Interviewer: The target is a DUF1801 domain-containing protein from Ideonella.

Target sequence: MDEGAAAVQAWIEDWPDAAVRQRLRDIRALLQRCVPDGQERLSYRMPTMFRGGVVLHYAAFQQHIGLYPPVRDAALRARLAPWAGPKGNLQLRHDQPLPMDLIEAVVRARLAEQRR

Starting minibinder: PTPEELAERRRQFDMLESVASEGIDSGELPDEQLDMLLDGMREVAELSPEFRPRYEAMKRRVEATKARRAAAQ

Structure prediction before any mutation:
Amino acid sequence: MDEGAAAVQAWIEDWPDAAVRQRLRDIRALLQRCVPDGQERLSYRMPTMFRGGVVLHYAAFQQHIGLYPPVRDAALRARLAPWAGPKGNLQLRHDQPLPMDLIEAVVRARLAEQRR
Amino acid sequence: PTPEELAERRRQFDMLESVASEGIDSGELPDEQLDMLLDGMREVAELSPEFRPRYEAMKRRVEATKARRAAAQ
């Protein structure tokens, strides 16, 4: 395991709430599956997936997980509106199911933006 | 810089501003992390001066947050 991936794993496993740790693991696994040639590291003390540039940052708070940056695609942004914060970043509340299909769509949209 | 590079700078600045705002509002991000976020915003503002007023506003918020935390200790 390289140094960046080890740092991300340690960050996740240090989170105090076990249910939140599992949510973070699920998001990490989704990113790893979608970006198998990607690189993980902490960026601004947040777990981050890179593939040339930032694919996605994710951070945990007591009430939600944040995903950054927002996607550009307007149709996808409209579908994400129930989870969107003030600038379109996602705020995935711990008291709601994770919308994993939509999160995957976010990751794939971010990858498509980078190929342009 | 290309139009794509300028757009990426805006997205990066917006992301940093959002994380810092959420961290300040929740009280959940330590001073050191707020400083990292603010420094990233400063770097973007140095390259793209249109962000300078927003950077200065966030700097004031981070400074106020750190002062409140120090006074609470």

Designer: Every structure and outcome here is a computational prediction, and none has been confirmed by experiment.

Interviewer: With the starting binder as the template, what does E17Y/E28V do?

Designer: The modelled interface deteriorates sharply. Binder E17 forms a salt bridge with target K87, while E28, in the loop after helix 1, rests against target F61 and Q62 and hydrogen-bonds to the Q62 backbone. Both carboxylates go, but the candidate cannot be placed reliably, so its contacts are unknown.

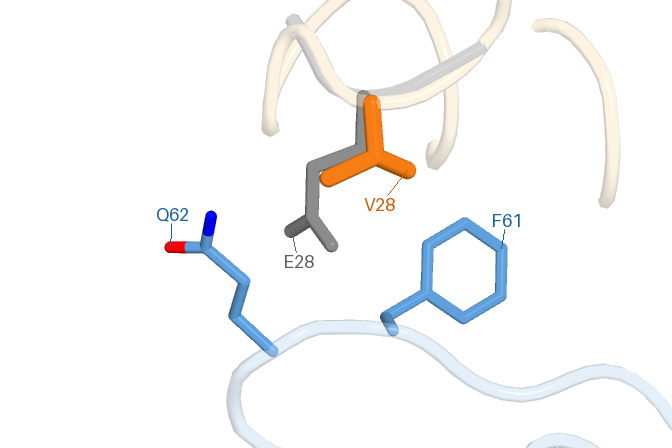
E28V laid onto the template's pose near target F61 and Q62, with the old side chain gray, the new one orange and target residues blue. Each close-up shows one of several predicted models, with close polar atoms joined by dashes; the text follows the consensus of the predictions, so the two can differ.

Interviewer: What about E17G/V19T, both in helix 1?

Designer: Predicted binding is much weaker. The template's V19 sits against target M46 and Y68. The candidate docks differently, with T19 touching target Y44 and hydrogen-bonding to R45, while G17 has no steady partner. A lost salt bridge, a helix-loosening glycine and a hydroxyl in a hydrophobic patch could each contribute.

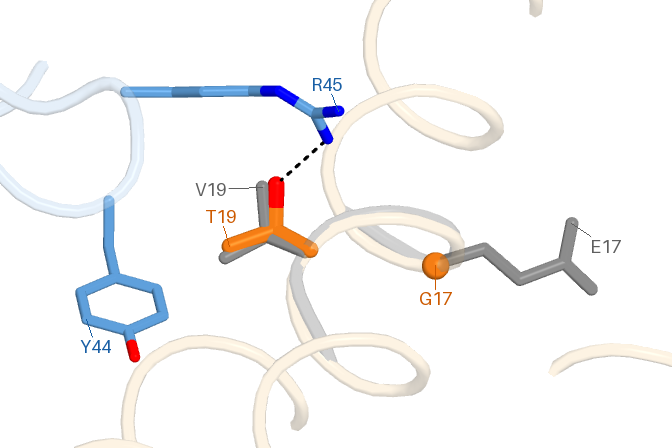
E17G/V19T with target Y44 and R45, the old binder laid onto the new pose.

Interviewer: How does G23P/E28Q fare?

Designer: It is predicted to diminish binding greatly, and no dependable pose emerges. Binder G23 only grazes target F61, but proline could distort helix 1. Glutamine also removes E28's charge beside target Q62, and the two effects cannot be separated.

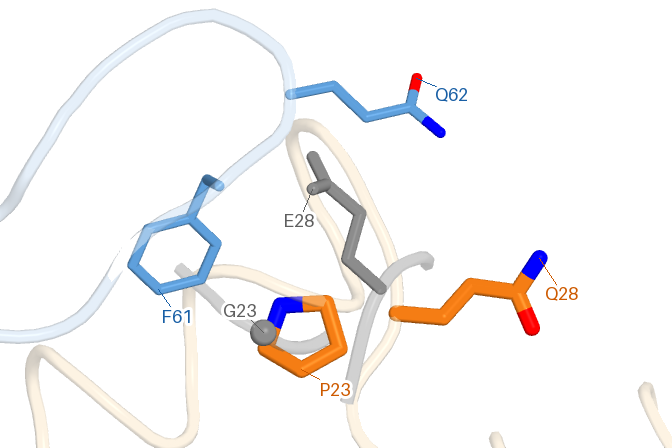
G23P/E28Q laid onto the template's pose beside target F61 and Q62.

Interviewer: And Q33I/G40S, in helix 2?

Designer: Predicted binding is far weaker, with the placement uncertain. Binder Q33 hydrogen-bonds to the backbone of target Y44 and lies against R45. An isoleucine side chain cannot make that bond, and serine adds bulk where binder G40 just reaches Y44.

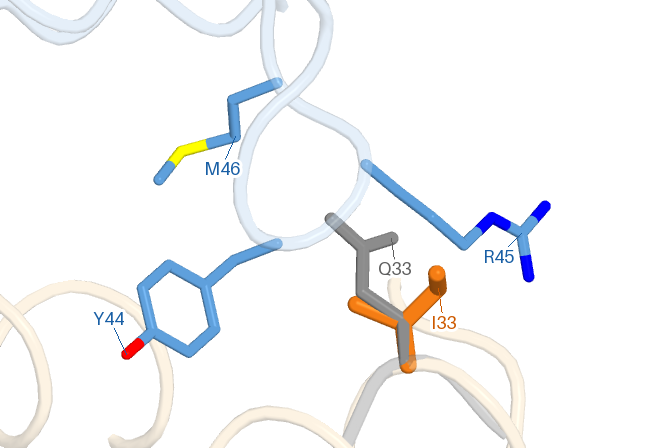
Q33I laid onto the template's pose near target Y44, R45 and M46.

Interviewer: What happens with E28D/M36L?

Designer: Predicted binding is essentially unchanged, so the template stays. Binder D28 keeps the contacts with target F61 and Q62, including the backbone hydrogen bond, and L36 lies against target Y44 and R45 as methionine does. These conservative replacements seem to do the same jobs.

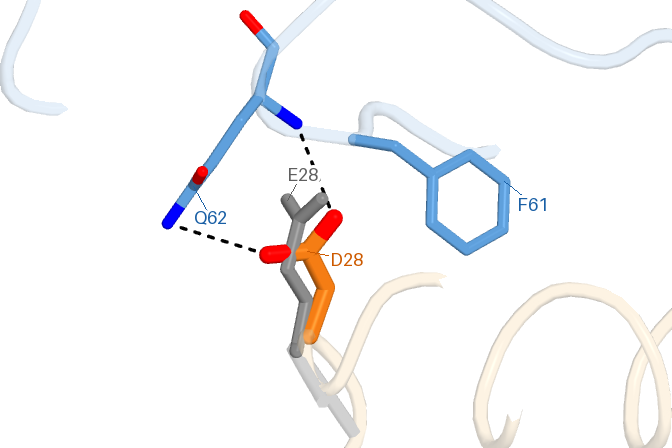
E28D beside target F61 and Q62.

Interviewer: What comes of E22F/G40I?

Designer: The modelled interface deteriorates badly. Binder E22, in helix 1, touches target F61 and hydrogen-bonds to H64, Y68, N89 and Q91. Phenylalanine is bulkier and has no polar group, while isoleucine might crowd target Y44. Without a trustworthy pose, either explanation is tentative.

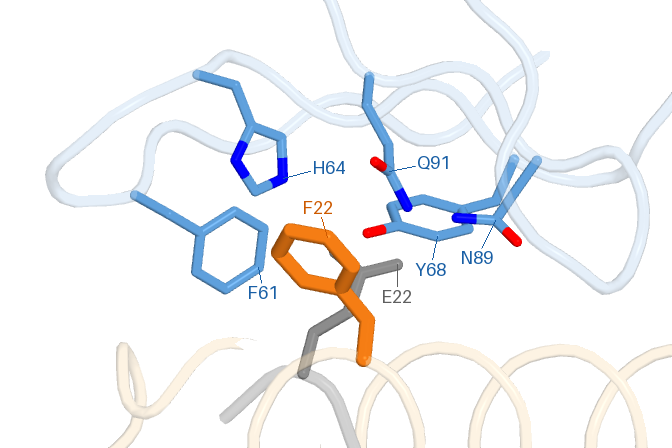
E22F with target F61, H64, Y68, N89 and Q91.

Interviewer: And Q33M/T65V?

Designer: This pair is predicted to diminish binding severely, leaving the pose unresolved. Binder T65, in helix 3, has no steady target contact, so I suspect the loss of Q33's hydrogen bond to target Y44. An effect of valine on the binder's fold remains possible.

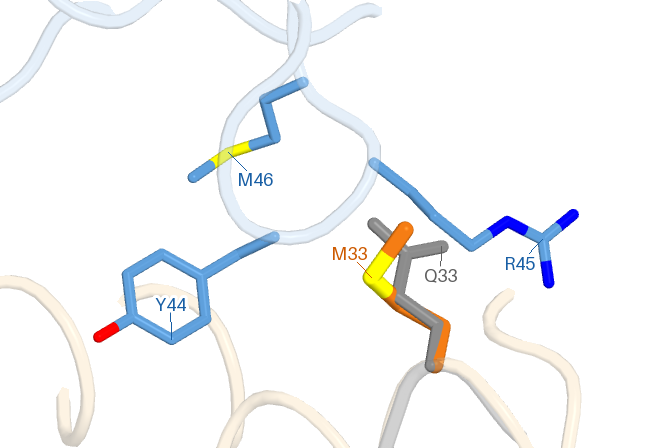
Q33M laid onto the template's pose near target Y44, R45 and M46.

Interviewer: What does L29Y/L37G do?

Designer: Predicted binding is much weaker, and the candidate finds no reliable position. Binder L29, in the loop, covers target F61, and L37, in helix 2, meets target Y44. Tyrosine may fit the first site poorly, while glycine strips the side chain from the second.

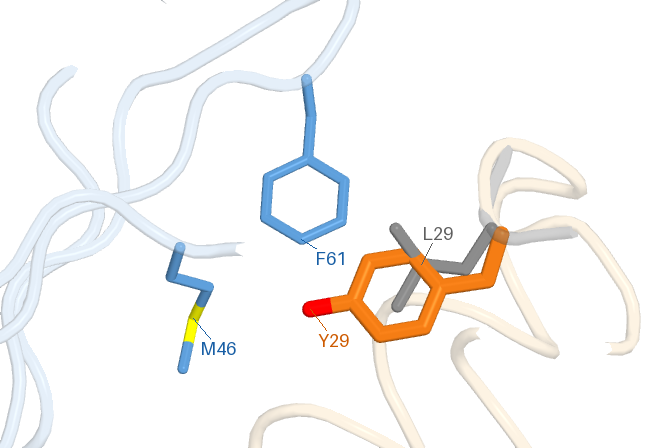
L29Y laid onto the template's pose near target M46 and F61.

Interviewer: And L29F/L37M, at the same positions?

Designer: The modelled interface again deteriorates sharply. Binder F29 still meets target F61, and M37 reaches target Y44 and M46. However, the pose shifts and binder E17 loses its salt bridge to target K87. Side-chain shape may matter here as well as hydrophobicity.

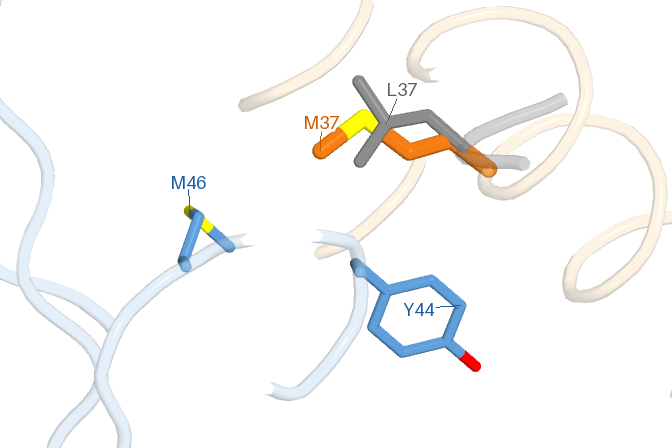
L37M beside target Y44 and M46.

Interviewer: How about E8W/M15L, in helix 1?

Designer: Predicted binding is far weaker. The template's M15 nestles against target H57 and Y68, while its E8 brushes target R72. The candidate adopts another pose, with W8 on target W15 and P16, and L15 on target R45. Tryptophan may favor a different patch, or branched leucine may fit methionine's site poorly.

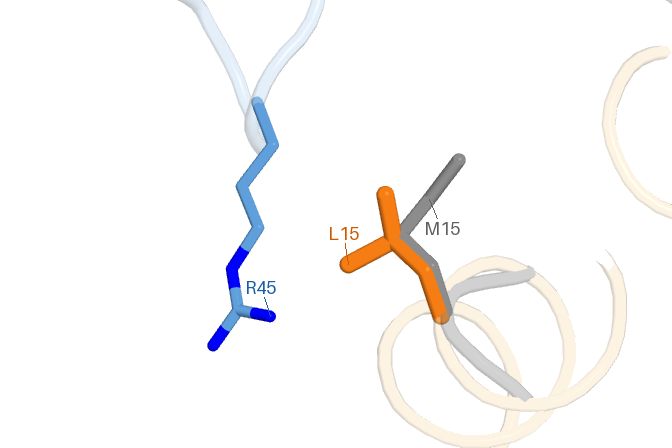
M15L with target R45, the old binder laid onto the new pose.

Interviewer: What is the effect of E22R/L37Q?

Designer: It is predicted to diminish binding greatly. The binder docks differently, with R22 holding none of glutamate's contacts and Q37 only skimming target Y44 and M46. A long, oppositely charged side chain and a polar replacement for leucine are both plausible causes.

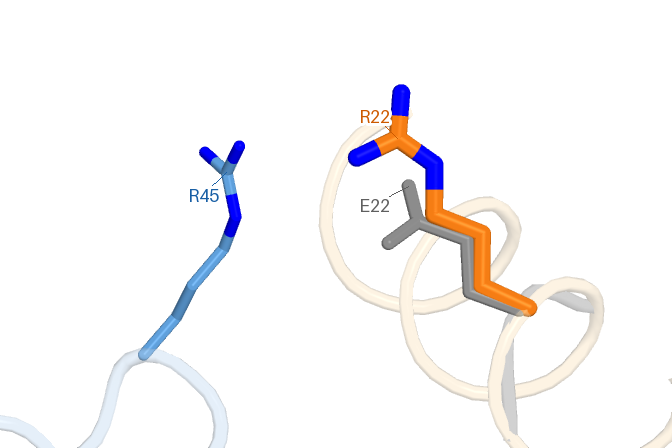
E22R with target R45, the old binder laid onto the new pose.

Interviewer: And E22S/Q33M?

Designer: The modelled interface deteriorates severely. In a different pose, binder S22 has no steady partner, and M33 lies among target Y44, M46, H57 and Y68. Methionine gives up glutamine's hydrogen bond and may draw helix 2 toward the patch helix 1 normally occupies, though neither edit is isolated.

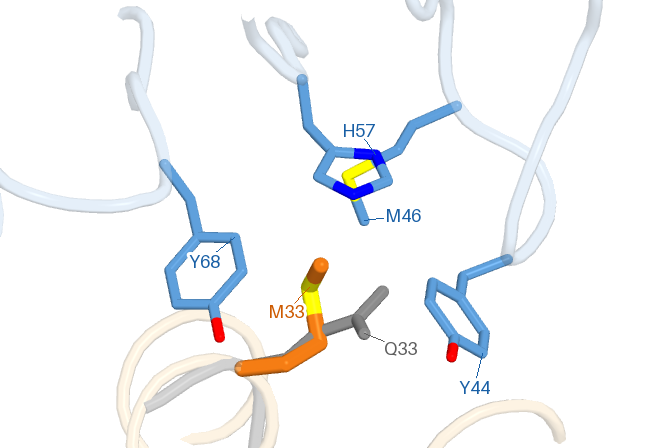
Q33M with target Y44, M46, H57 and Y68, the old binder laid onto the new pose.

Interviewer: What does S26D/E28S do?

Designer: It is predicted to boost binding, and this candidate becomes the template. Binder S26, at the end of helix 1, hardly reaches target F61, whereas D26 lies against F61 and Q62 and hydrogen-bonds with Q62, including its backbone. Binder S28 keeps only the F61 contact, so aspartate appears to take over E28's role. Binder R11 also moves from target R72 to P69.

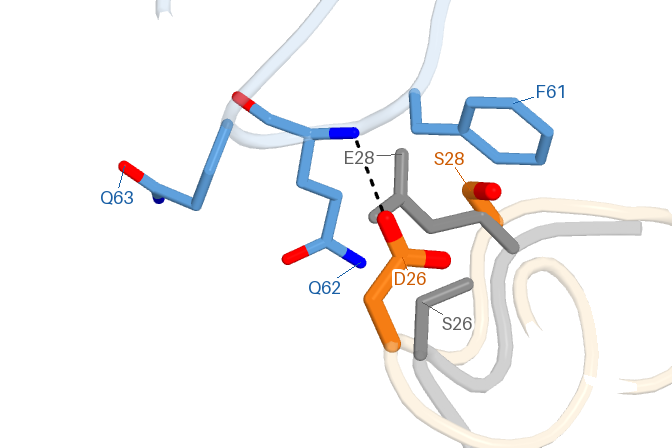
S26D/E28S beside target F61, Q62 and Q63.

Interviewer: How does E22Y/E32Y compare with that template?

Designer: Predicted binding is weaker. Binder Y22 trades hydrogen bonds to target H64, Y68 and N89 for one to Q91. In helix 2, Y32 touches target R45 but loses glutamate's salt bridge. Helix 1 gains some contacts, yet binder D26, S28 and L29 all leave target F61, suggesting that the ring at 22 displaces them.

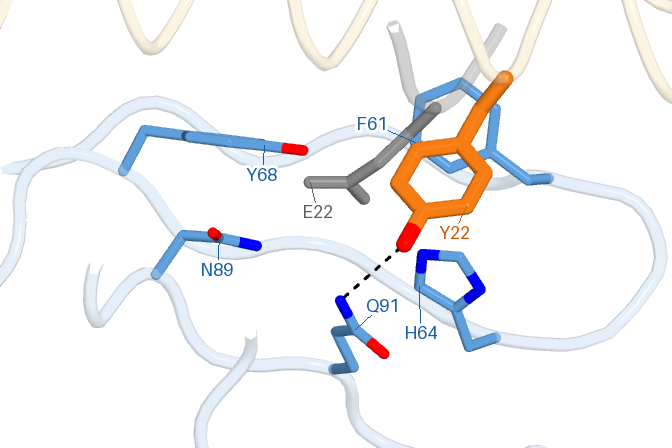
E22Y with target F61, H64, Y68, N89 and Q91.

Interviewer: What about G23A/M36D?

Designer: The modelled interface deteriorates. Binder A23 grazes target F61 as glycine does, and D36 exchanges methionine's packing against target Y44 and R45 for a salt bridge to R45. Binder M15 loses target Y44, and binder D14 its salt bridge to target K87. The new charge pair and gains elsewhere apparently fail to compensate.

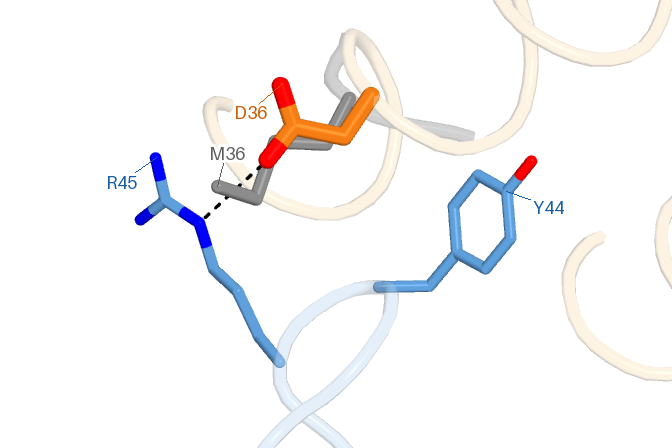
M36D beside target Y44 and R45.

Interviewer: And D14S/V19A, in helix 1?

Designer: Predicted binding is much weaker, with no pose to rely on. Serine cannot reproduce binder D14's salt bridge to target K87, and alanine probably leaves a gap where V19 meets target M46 and Y68.

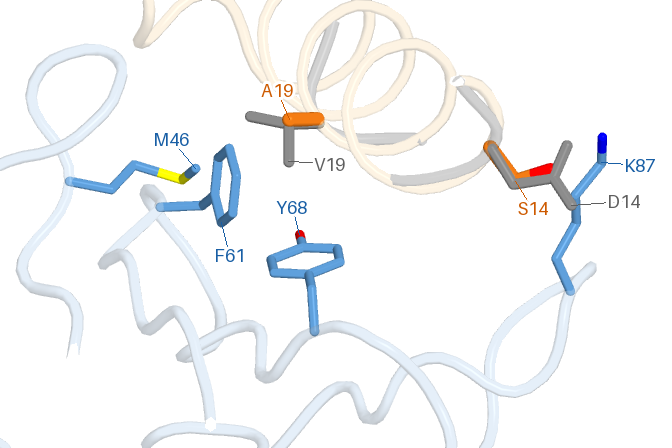
D14S/V19A laid onto the template's pose near target M46, F61, Y68 and K87.

Interviewer: What happens with E22S/S28G?

Designer: The modelled interface improves, making this the template. Binder S22 keeps target F61 and the hydrogen bond to H64 but gives up Y68 and N89. Binder G28 leaves F61 and only brushes target W15 and Q62. Meanwhile, binder D26 switches from the backbone of target Q62 to those of Q63 and H64. Smaller neighbors may let it settle there. Since E22S also appears in the earlier loss with Q33M, its partner edit or the surrounding sequence seems to matter.

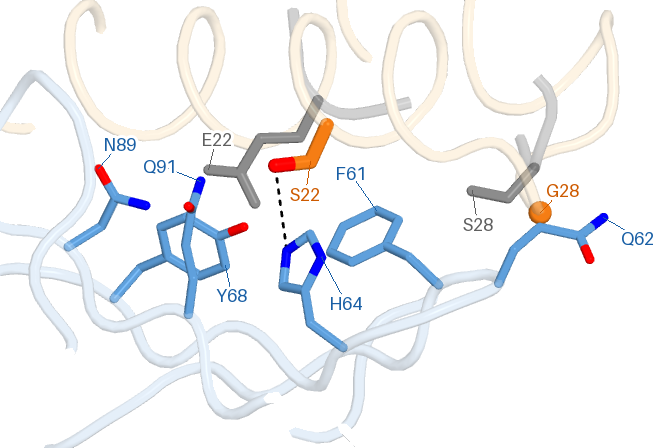
E22S/S28G with target F61, Q62, H64, Y68, N89 and Q91.

Interviewer: And S22W/G23V?

Designer: That is predicted to diminish binding greatly, so the template stays. Binder S22 and G23 are small residues next to target F61, and enlarging both may crowd it and cost serine's bond to H64. The pose is too uncertain to confirm this.

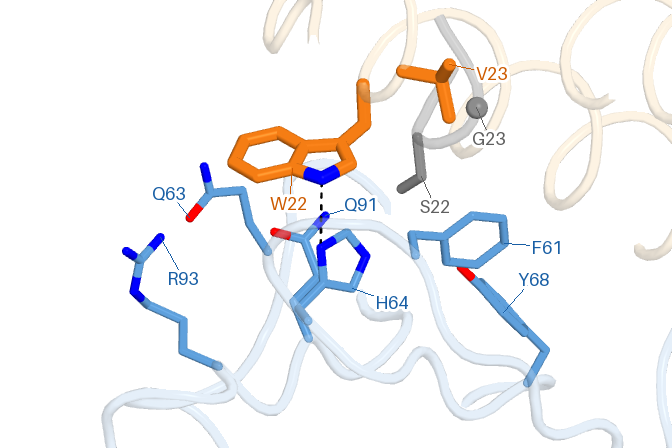
S22W/G23V with target F61, Q63, H64, Y68, Q91 and R93.

Interviewer: Which design is best overall?

Designer: The one carrying E22S/S26D/E28G, whose predicted binding is far stronger than the starting binder's, with a confidently modelled interface.

Final sequence: PTPEELAERRRQFDMLESVASSGIDDGGLPDEQLDMLLDGMREVAELSPEFRPRYEAMKRRVEATKARRAAAQ

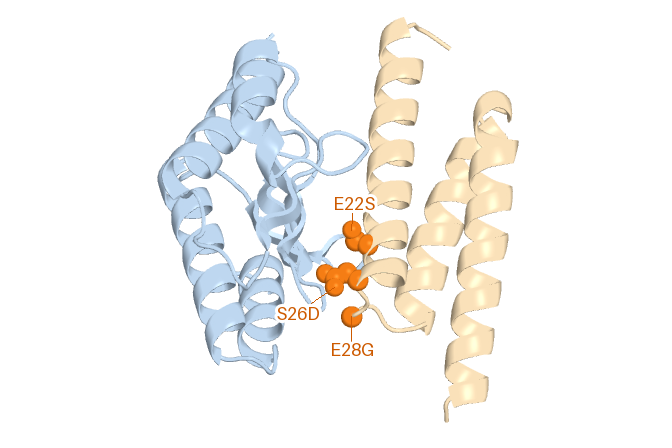
The whole final complex, with the target pale blue, the binder pale orange and the side chains changed by E22S/S26D/E28G as orange spheres.

Interviewer: What does this target want from a binder?

Designer: The predictions favor hydrophobic side chains over target Y44, M46, H57, F61 and Y68, supplied by binder M15, L16, V19, L29 and L37, with methionine or leucine at 36. Around them, binder D14 and E17 pair with target K87, and binder E32 with target R45. Binder Q12 hydrogen-bonds to target Y44, and binder Q33 to the target backbone at Y44 and R45. Along target F61 to H64, the favored binder combination is aspartate at 26, serine at 22 and glycine at 23 and 28.

The predictions disfavor bulky residues at binder position 22, hydrophobic replacements for Q33, aromatics at 29, smaller or polar residues at 19 and 37, and removal of the acids facing target K87. Because the edits come in pairs, each single-position preference remains an inference.